Student: The target is a CUB domain-containing protein from Ovalentaria, possibly just one domain of it, and the binder is a 74-residue minibinder. How does the starting design sit?

Target: LWLSINCNVVLTEAQGDFTSPCYPQKYPNSHTCKWTMQAPTGFIIQLSFLDFELEEAQDCMYDRVVVNTGSTESKFCGLTARGLTLNSTRNVMEVSFISDFSIQKKGFTVSFQHDLKQAVGMLL

Starting design: NEEEKEERIEEAMTKVKKIIGNMIMNVKKEAERRARERGEHHASEADQMMVEMIKMPIMMIVKMIVMLIKIILQ

Modelled complex:
């Protein structure tokens, strides 16, 4: 039986940022955090990874960040999310960070904001 | 050389995790291949549970190996 440290955060502000634990220091092993971003009805959430470095593995089986946009769920590890921007389909977006028992990297930093759903769809 | 010891430990841990990761991925690929032979698009729930049941003891062994590496190389 393995116990991990859990944190769960709900974010409702119109814009903000968050990081993996200890960023830019190496993140702790055996850690699980979830950030749930909630916007008012009619808004979506745009999320950008400003920095990203996790243990790289096939299928991200060790350390990973999982982003749920409402329509898709994507896993990221290694350097794959660095500079990536994702939009939610509705007014909720979830980001989960899970680290396994070994190997620590710098982690990540995220910036997010609420956007009007129609404005995102009108980009050229 | 404390920095050198940490580097050697991380290198050894990475090699072990890579080998085990490849083994687990081969098991998952085999489960998906069997599902396709049955005309399914994805591995069945039973196949997925079997893969997870195999992963658990393997990951415990990997954790023990990693702990031993840290002890030996410290």
């Amino acid at each position: 039986l393995w116990l991990s440290i859990n944190c769960n955060v709900v974010l409702t502000e119109a814009q903000g940022d968050f990081t993996s634990p200890c960023y830019p220091q190496k993140y702790p092993n055996s850690h699980t955090c979830k950030w749930t971003m909630q916007a008012p009805t009619g808004f979506i959430i745009q999320l950008s990874f400003l920095d990203f470095e996790l243990e790289e593995a096939q299928d991200c089986m060790y350390d990973r960040v999982v982003v749920n946009t409402g329509s898709t769920e994507s896993k990221f590890c290694g350097l794959t999310a660095r500079g990536l921007t994702l939009n939610s389909t509705r007014n909720v977006m979830e980001v989960s960070f899970i680290s396994d028992f070994s190997i620590q990297k710098k982690g990540f930093t995220v910036s997010f904001q609420h956007d009007l759903k129609q404005a995102v769809g009108m980009l050229l | 050389n404390e920095e050198e010891k940490e580097e050697r430990i991380e290198e050894a841990m990475t090699k072990v995790k890579k080998i085990i990761g490849n083994m687990i991925m081969n098991v998952k690929k085999e489960a998906e291949r069997r599902a396709r032979e049955r005309g399914e698009h994805h591995a069945s729930e039973a196949d997925q549970m079997m893969v997870e049941m195999i992963k658990m003891p393997i990951m415990m062994i990997v954790k023990m190996i990693v702990m031993l590496i840290k002890i030996i190389l410290q």

Tutor: Two helices lie against the target's loops. On the first, Glu10 pairs with target Lys105 and Lys28 with target Asp59, while Met13, Ile24 and Met25 add packing. Binder Lys17 forms salt bridges to target Glu55 and Asp100 and hydrogen bonds to Tyr62 and Ser102. On the second helix, Met59, Val62 and Lys63 gather around target Phe101. All structures and binding changes here come from a computational model, not from measurement.

Student: What does the substitution Glu7Lys do?

Tutor: It scores level with the reference, our best design so far. Neither side chain keeps hold of the target from this first-helix position, which may explain why reversing the charge matters little.

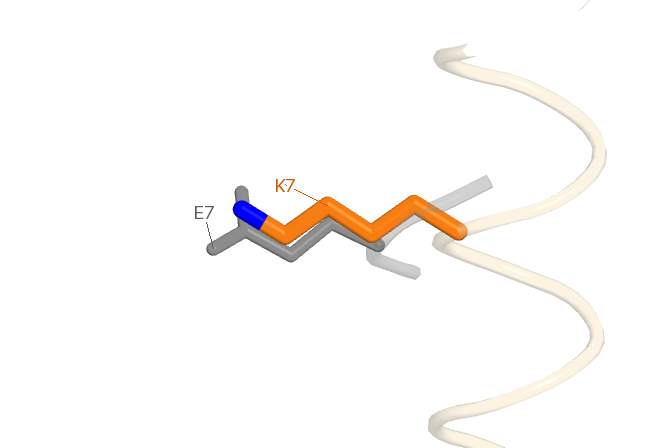
Glu7Lys, with no target residue near enough to draw; close-ups show old side chains in gray, new ones in orange and target residues in blue. Only one of the repeated predictions is pictured each time, with dashes for its possible hydrogen bonds; the description keeps to bonds found in a majority of the models.

Student: How about Glu10Tyr with Gly21Ala?

Tutor: That candidate is a poorer predicted binder, with no reliable placement on the target. Tyrosine cannot reproduce Glu10's salt bridge to target Lys105, and alanine adds a methyl where Gly21's backbone bonds to target Tyr62. Either could be responsible.

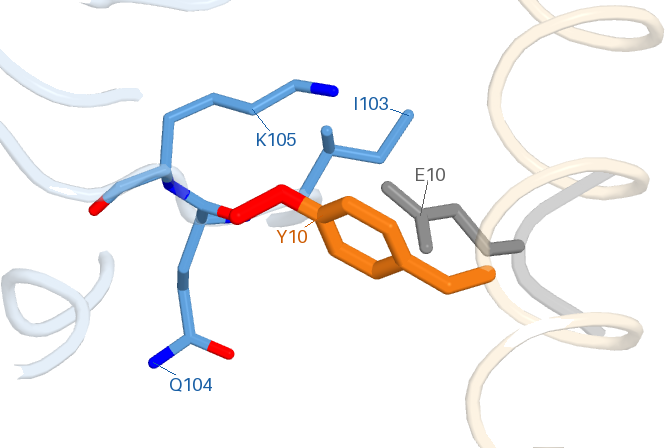
Glu10Tyr beside target Ile103, Gln104 and Lys105.

Student: And Met13Ile with Lys17Asp?

Tutor: The pair is expected to hurt, and the binding mode becomes uncertain. Aspartate puts a negative charge where lysine pairs with target Glu55 and Asp100, so repulsion is plausible. Altered packing from position 13 onto target Ile103 may contribute too.

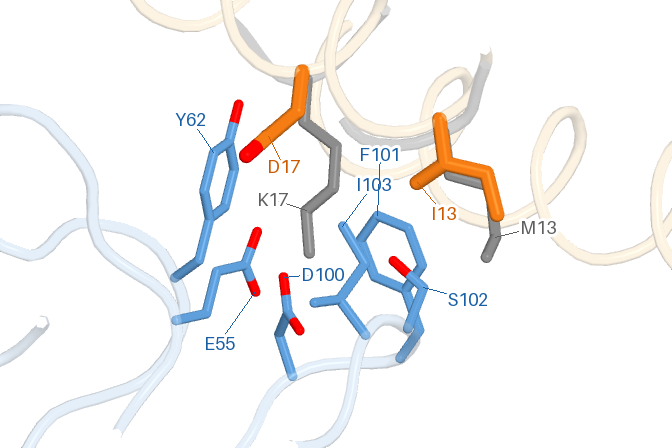
Lys17Asp and Met13Ile, overlaid on the reference pose, near target Glu55, Asp100 and Ile103.

Student: What about Glu10Gln with Lys17Glu?

Tutor: This scores below the reference, again without a trustworthy pose. Glutamate is longer than aspartate but faces the same target acids, and neutral glutamine gives up the charge pairing with target Lys105.

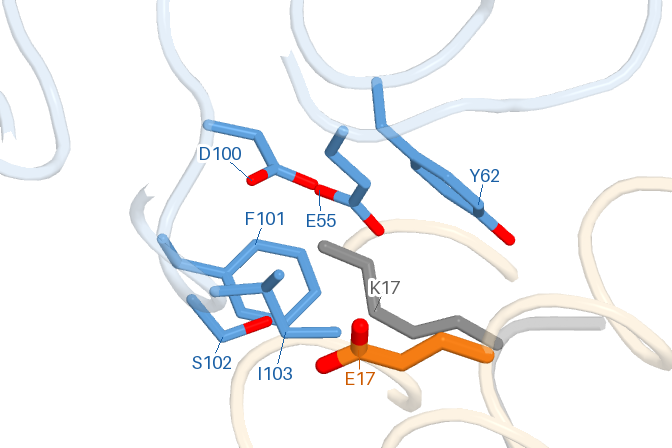
Lys17Glu, overlaid on the reference pose, near target Glu55, Tyr62 and Asp100.

Student: Suppose we take Asn22Asp and Met25Ile.

Tutor: Predicted binding hardly moves, so the reference stays. Position 22 loses its hydrogen bond to target Gln58. The shorter isoleucine still touches Gln58 but no longer reaches target Asp59 or Met61. This edge of the site seems forgiving.

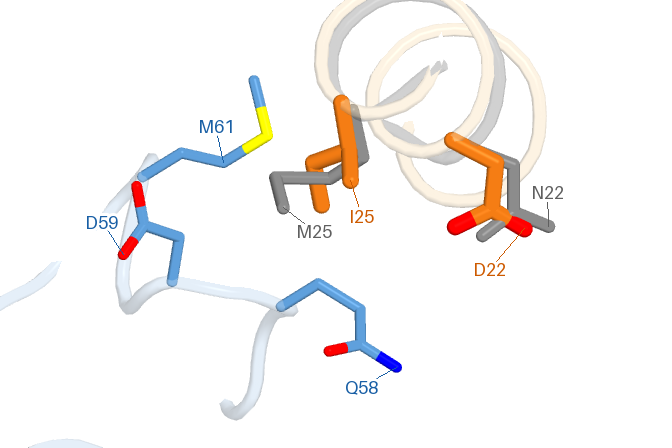
Met25Ile and Asn22Asp near target Gln58, Asp59 and Met61.

Student: What happens with Val62Thr, on the second helix?

Tutor: The modelled interaction gets stronger, and this becomes the reference. Threonine resembles valine in shape, with a hydroxyl replacing a methyl, and still rests against target Phe101. Binder Lys17 now touches that ring too, while Gly21 loses its backbone bond to target Tyr62. A small shift in seating may explain the gain, since the hydroxyl shows no new bond to the target.

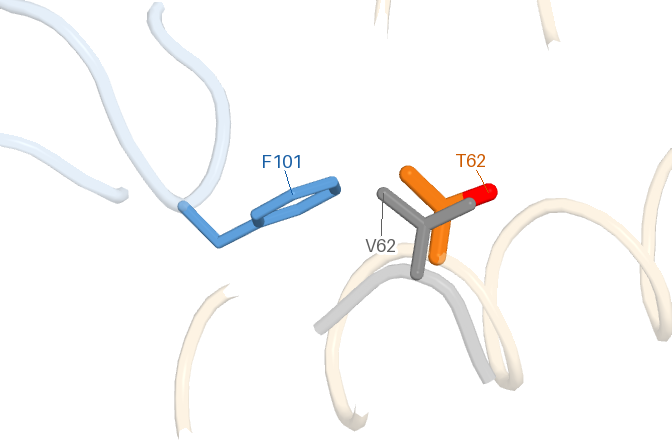
Val62Thr beside target Phe101.

Student: And Met13Gln with Lys18His?

Tutor: They give a better predicted binder, and both carry forward. Glutamine packs against target Ile103 as methionine does, while position 18 has no lasting contact before or after. Binder Gly21 regains its bond to target Tyr62, and Met25 gains packing on target Met61. The helix may settle better, but neither substitution can be credited alone.

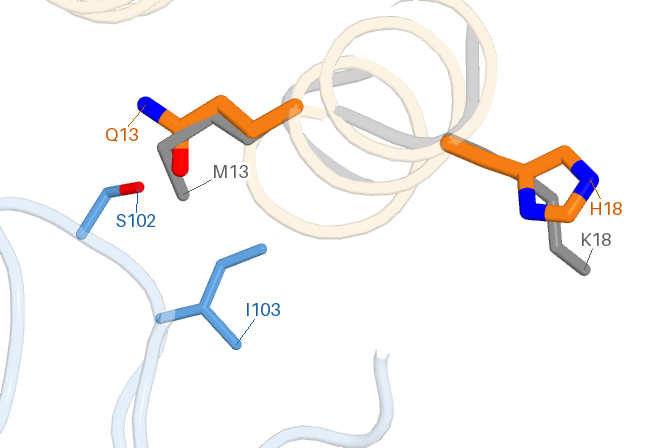
Met13Gln and Lys18His, with target Ser102 and Ile103.

Student: How do Thr14Asn and Lys17Met fare?

Tutor: They are predicted to destabilize the complex greatly, leaving no dependable pose. Binder Thr14 only grazes target Ile103, so position 17 is the likelier cause. Methionine can mimic lysine's greasy stem but lacks the charged tip that pairs with target Glu55 and Asp100.

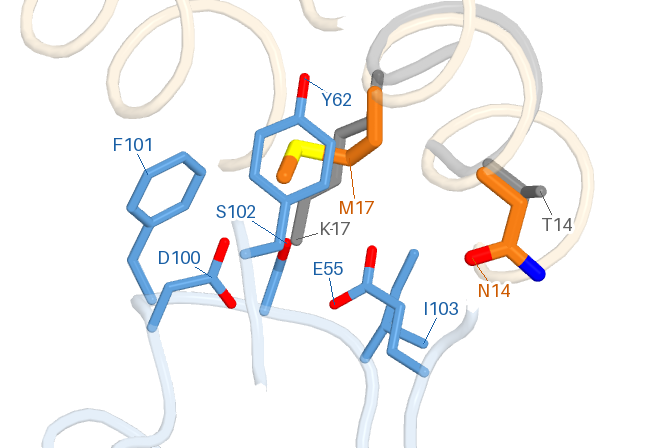
Lys17Met and Thr14Asn, overlaid on the reference pose, near target Glu55, Asp100 and Ile103.

Student: What about Lys17Arg with Thr62Gln?

Tutor: That scores far below the reference and cannot be placed with confidence. Arginine keeps the charge, but its broad, flat tip may not fit where lysine's compact one does. Glutamine could also disturb the fit against target Phe101, being longer than threonine.

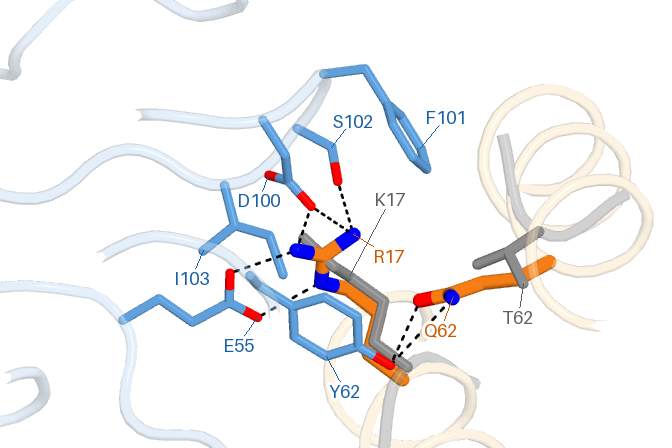
Lys17Arg and Thr62Gln near target Glu55, Asp100 and Phe101.

Student: And Ile24Asp with Met59Leu?

Tutor: The modelled interaction gets much weaker, and the pose is unresolved. Aspartate replaces a hydrophobic contact on target Met61 with a charge, near the acidic target Asp59. Branched leucine may also fit target Tyr62 and Phe101 less well than flexible methionine. Their effects cannot be separated.

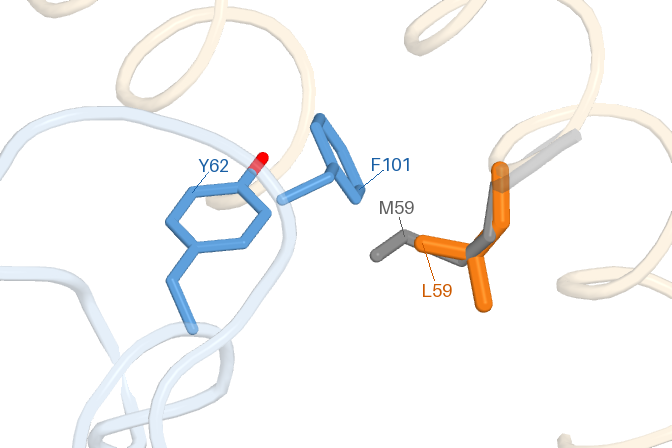
Met59Leu, overlaid on the reference pose, beside target Tyr62 and Phe101.

Student: What does Pro57Ala do?

Tutor: It is expected neither to help nor to hurt, and is not kept. Alanine generally suits a helix better than proline, but neither engages the target from this second-helix position.

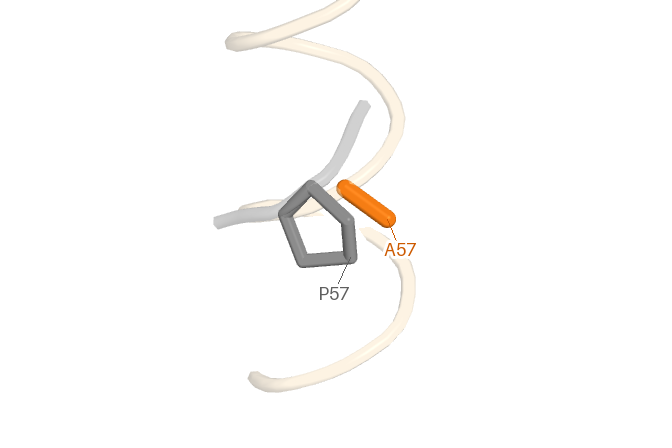
Pro57Ala, with no target residue near enough to draw.

Student: How about His18Arg with Glu37Arg?

Tutor: The candidate scores about even with the reference, which stays. Both first-helix positions lack stable target contacts before and after, so the added positive charge has no evident partner. Binder Glu10 picks up packing on target Ile103, to no apparent benefit.

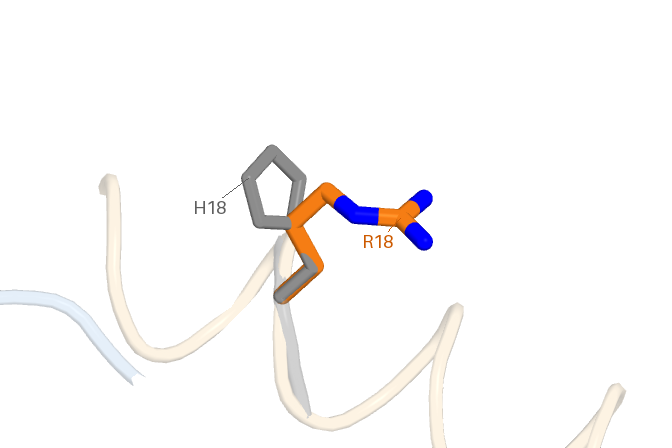
His18Arg, with no target residue near enough to draw.

Student: What of Ala12Gly, Ile20Leu, Met23Ile and Glu45Arg together?

Tutor: They are predicted to stabilize the complex, and all join the reference. The contacts do not explain why. Ile20 only brushes target Tyr62, and none of the new residues holds on to the target. Binder Ile24 even loses packing on target Met61, as does binder Met59 on target Phe101.

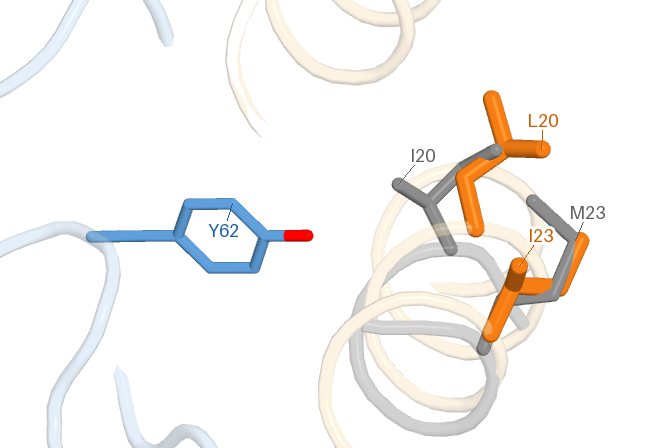
Ile20Leu and Met23Ile, with target Tyr62.

Student: And Glu10Ala, Lys17Arg, Ile24Val and Lys28Arg?

Tutor: That is a much poorer predicted binder, with no convincing pose. Alanine removes the salt bridge to target Lys105, the arginines reshape the charges facing target Glu55, Asp100 and Asp59, and valine shortens a side chain already scarcely reaching target Met61. Both candidates with Arg17 fare badly, suggesting that charge alone is not enough there.

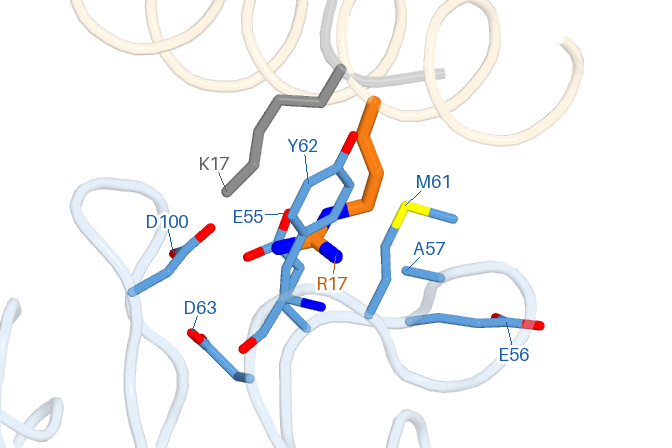
Lys17Arg, overlaid on the reference pose, near target Glu55, Tyr62 and Asp100.

Student: What about Glu10Arg, Gln13Leu, Lys17His and Asn22His?

Tutor: These are expected to hurt badly, and the placement is again unreliable. Arg10 would face the like charge of target Lys105, while His17, shorter and mostly neutral, is unlikely to satisfy the target's acids. The substitutions beside target Ile103 and Gln58 may add to the loss.

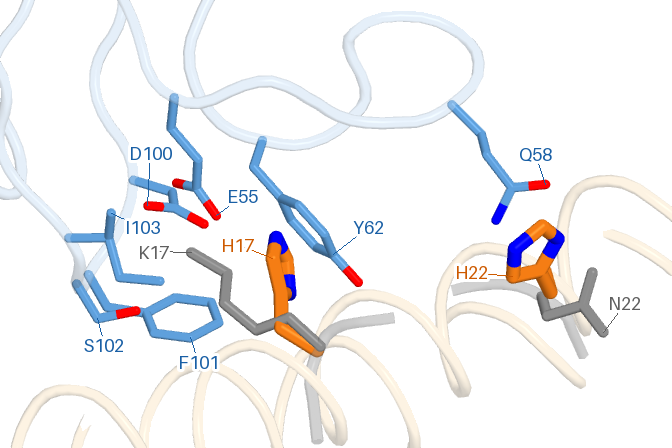
Lys17His and Asn22His, overlaid on the reference pose, near target Glu55, Gln58 and Asp100.

Student: How does Met25Ile with Lys63Leu compare?

Tutor: The modelled interaction is essentially unchanged, so the reference stands. Ile25 again keeps target Gln58 while losing Asp59 and Met61, though binder Ile24 regains Met61. Leu63 packs against target Phe101 as lysine does, suggesting that the carbon chain matters more than the charge there.

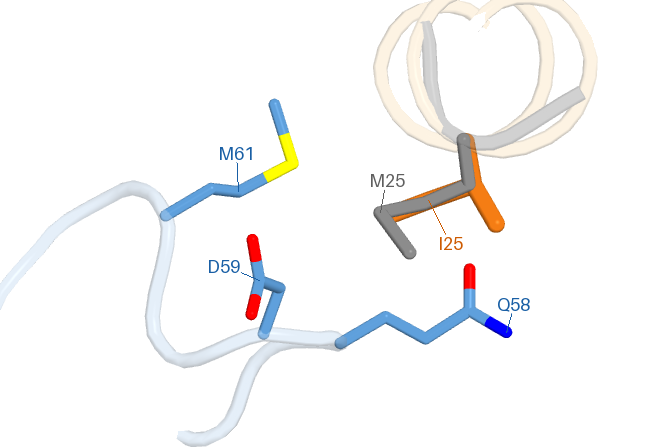
Met25Ile near target Gln58, Asp59 and Met61.

Student: And Gln13Ile with Asn22Ile?

Tutor: This scores far below the reference. Ile13 still packs against target Ile103, and Ile22 loses asparagine's faint touch on target Gln58. Elsewhere, binder Glu10 loses its salt bridge to target Lys105, Lys17 leaves target Phe101, and Met25 leaves target Asp59. The branched side chains may shift the first helix, though neither is tried alone.

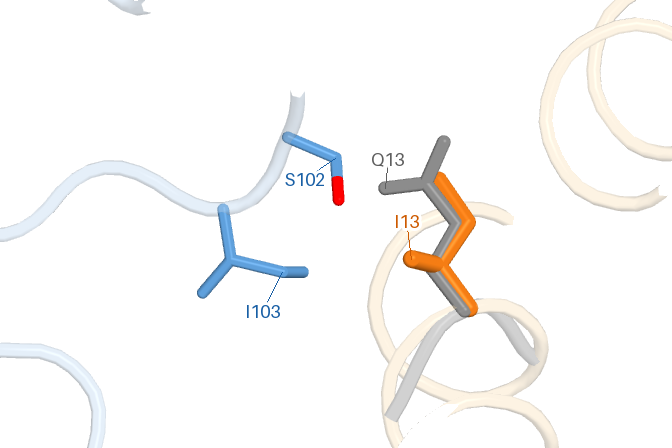
Gln13Ile beside target Ser102 and Ile103.

Student: Which design is best overall?

Tutor: The one combining Val62Thr, Met13Gln, Lys18His, Ala12Gly, Ile20Leu, Met23Ile and Glu45Arg. It is a far better predicted binder than the start, with a confidently modelled interface.

Final design: NEEEKEERIEEGQTKVKHILGNIIMNVKKEAERRARERGEHHASRADQMMVEMIKMPIMMITKMIVMLIKIILQ

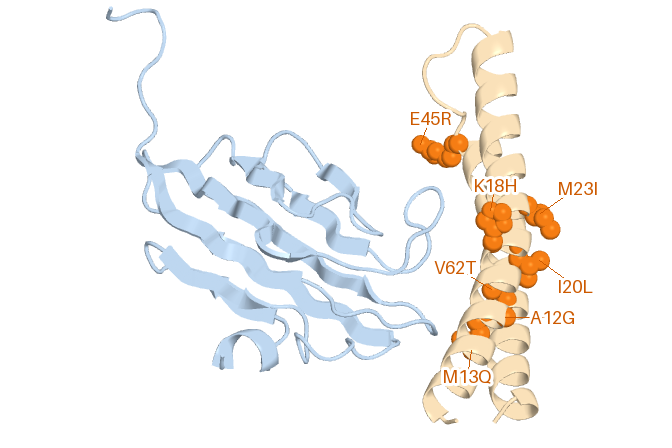
The final complex, with the target in pale blue, the binder in pale orange and side chains that differ from the start as orange spheres.

Student: So what does this target want from a binder?

Tutor: The predictions favor lysine at binder position 17, pairing with target Glu55 and Asp100 and hydrogen bonding to Tyr62 and Ser102. Every candidate replacing it scores lower, though each carries other substitutions too. The same pattern and caveat apply to Glu10, opposite target Lys105. Binder Lys28 supplies a further salt bridge, to target Asp59.

Around these charges, the predictions favor binder Gln13 against target Ile103, Met59 against target Tyr62, and Thr62, Lys63 and Val66 around target Phe101. Only threonine at 62 shows its benefit in isolation. Binder position 25 appears to accept methionine or isoleucine, and 63 lysine or leucine. They argue against an acid at binder position 17 or 24, removing the acid at 10, and isoleucine at 13 and 22 together, even where the added hydrophobic packing looks attractive.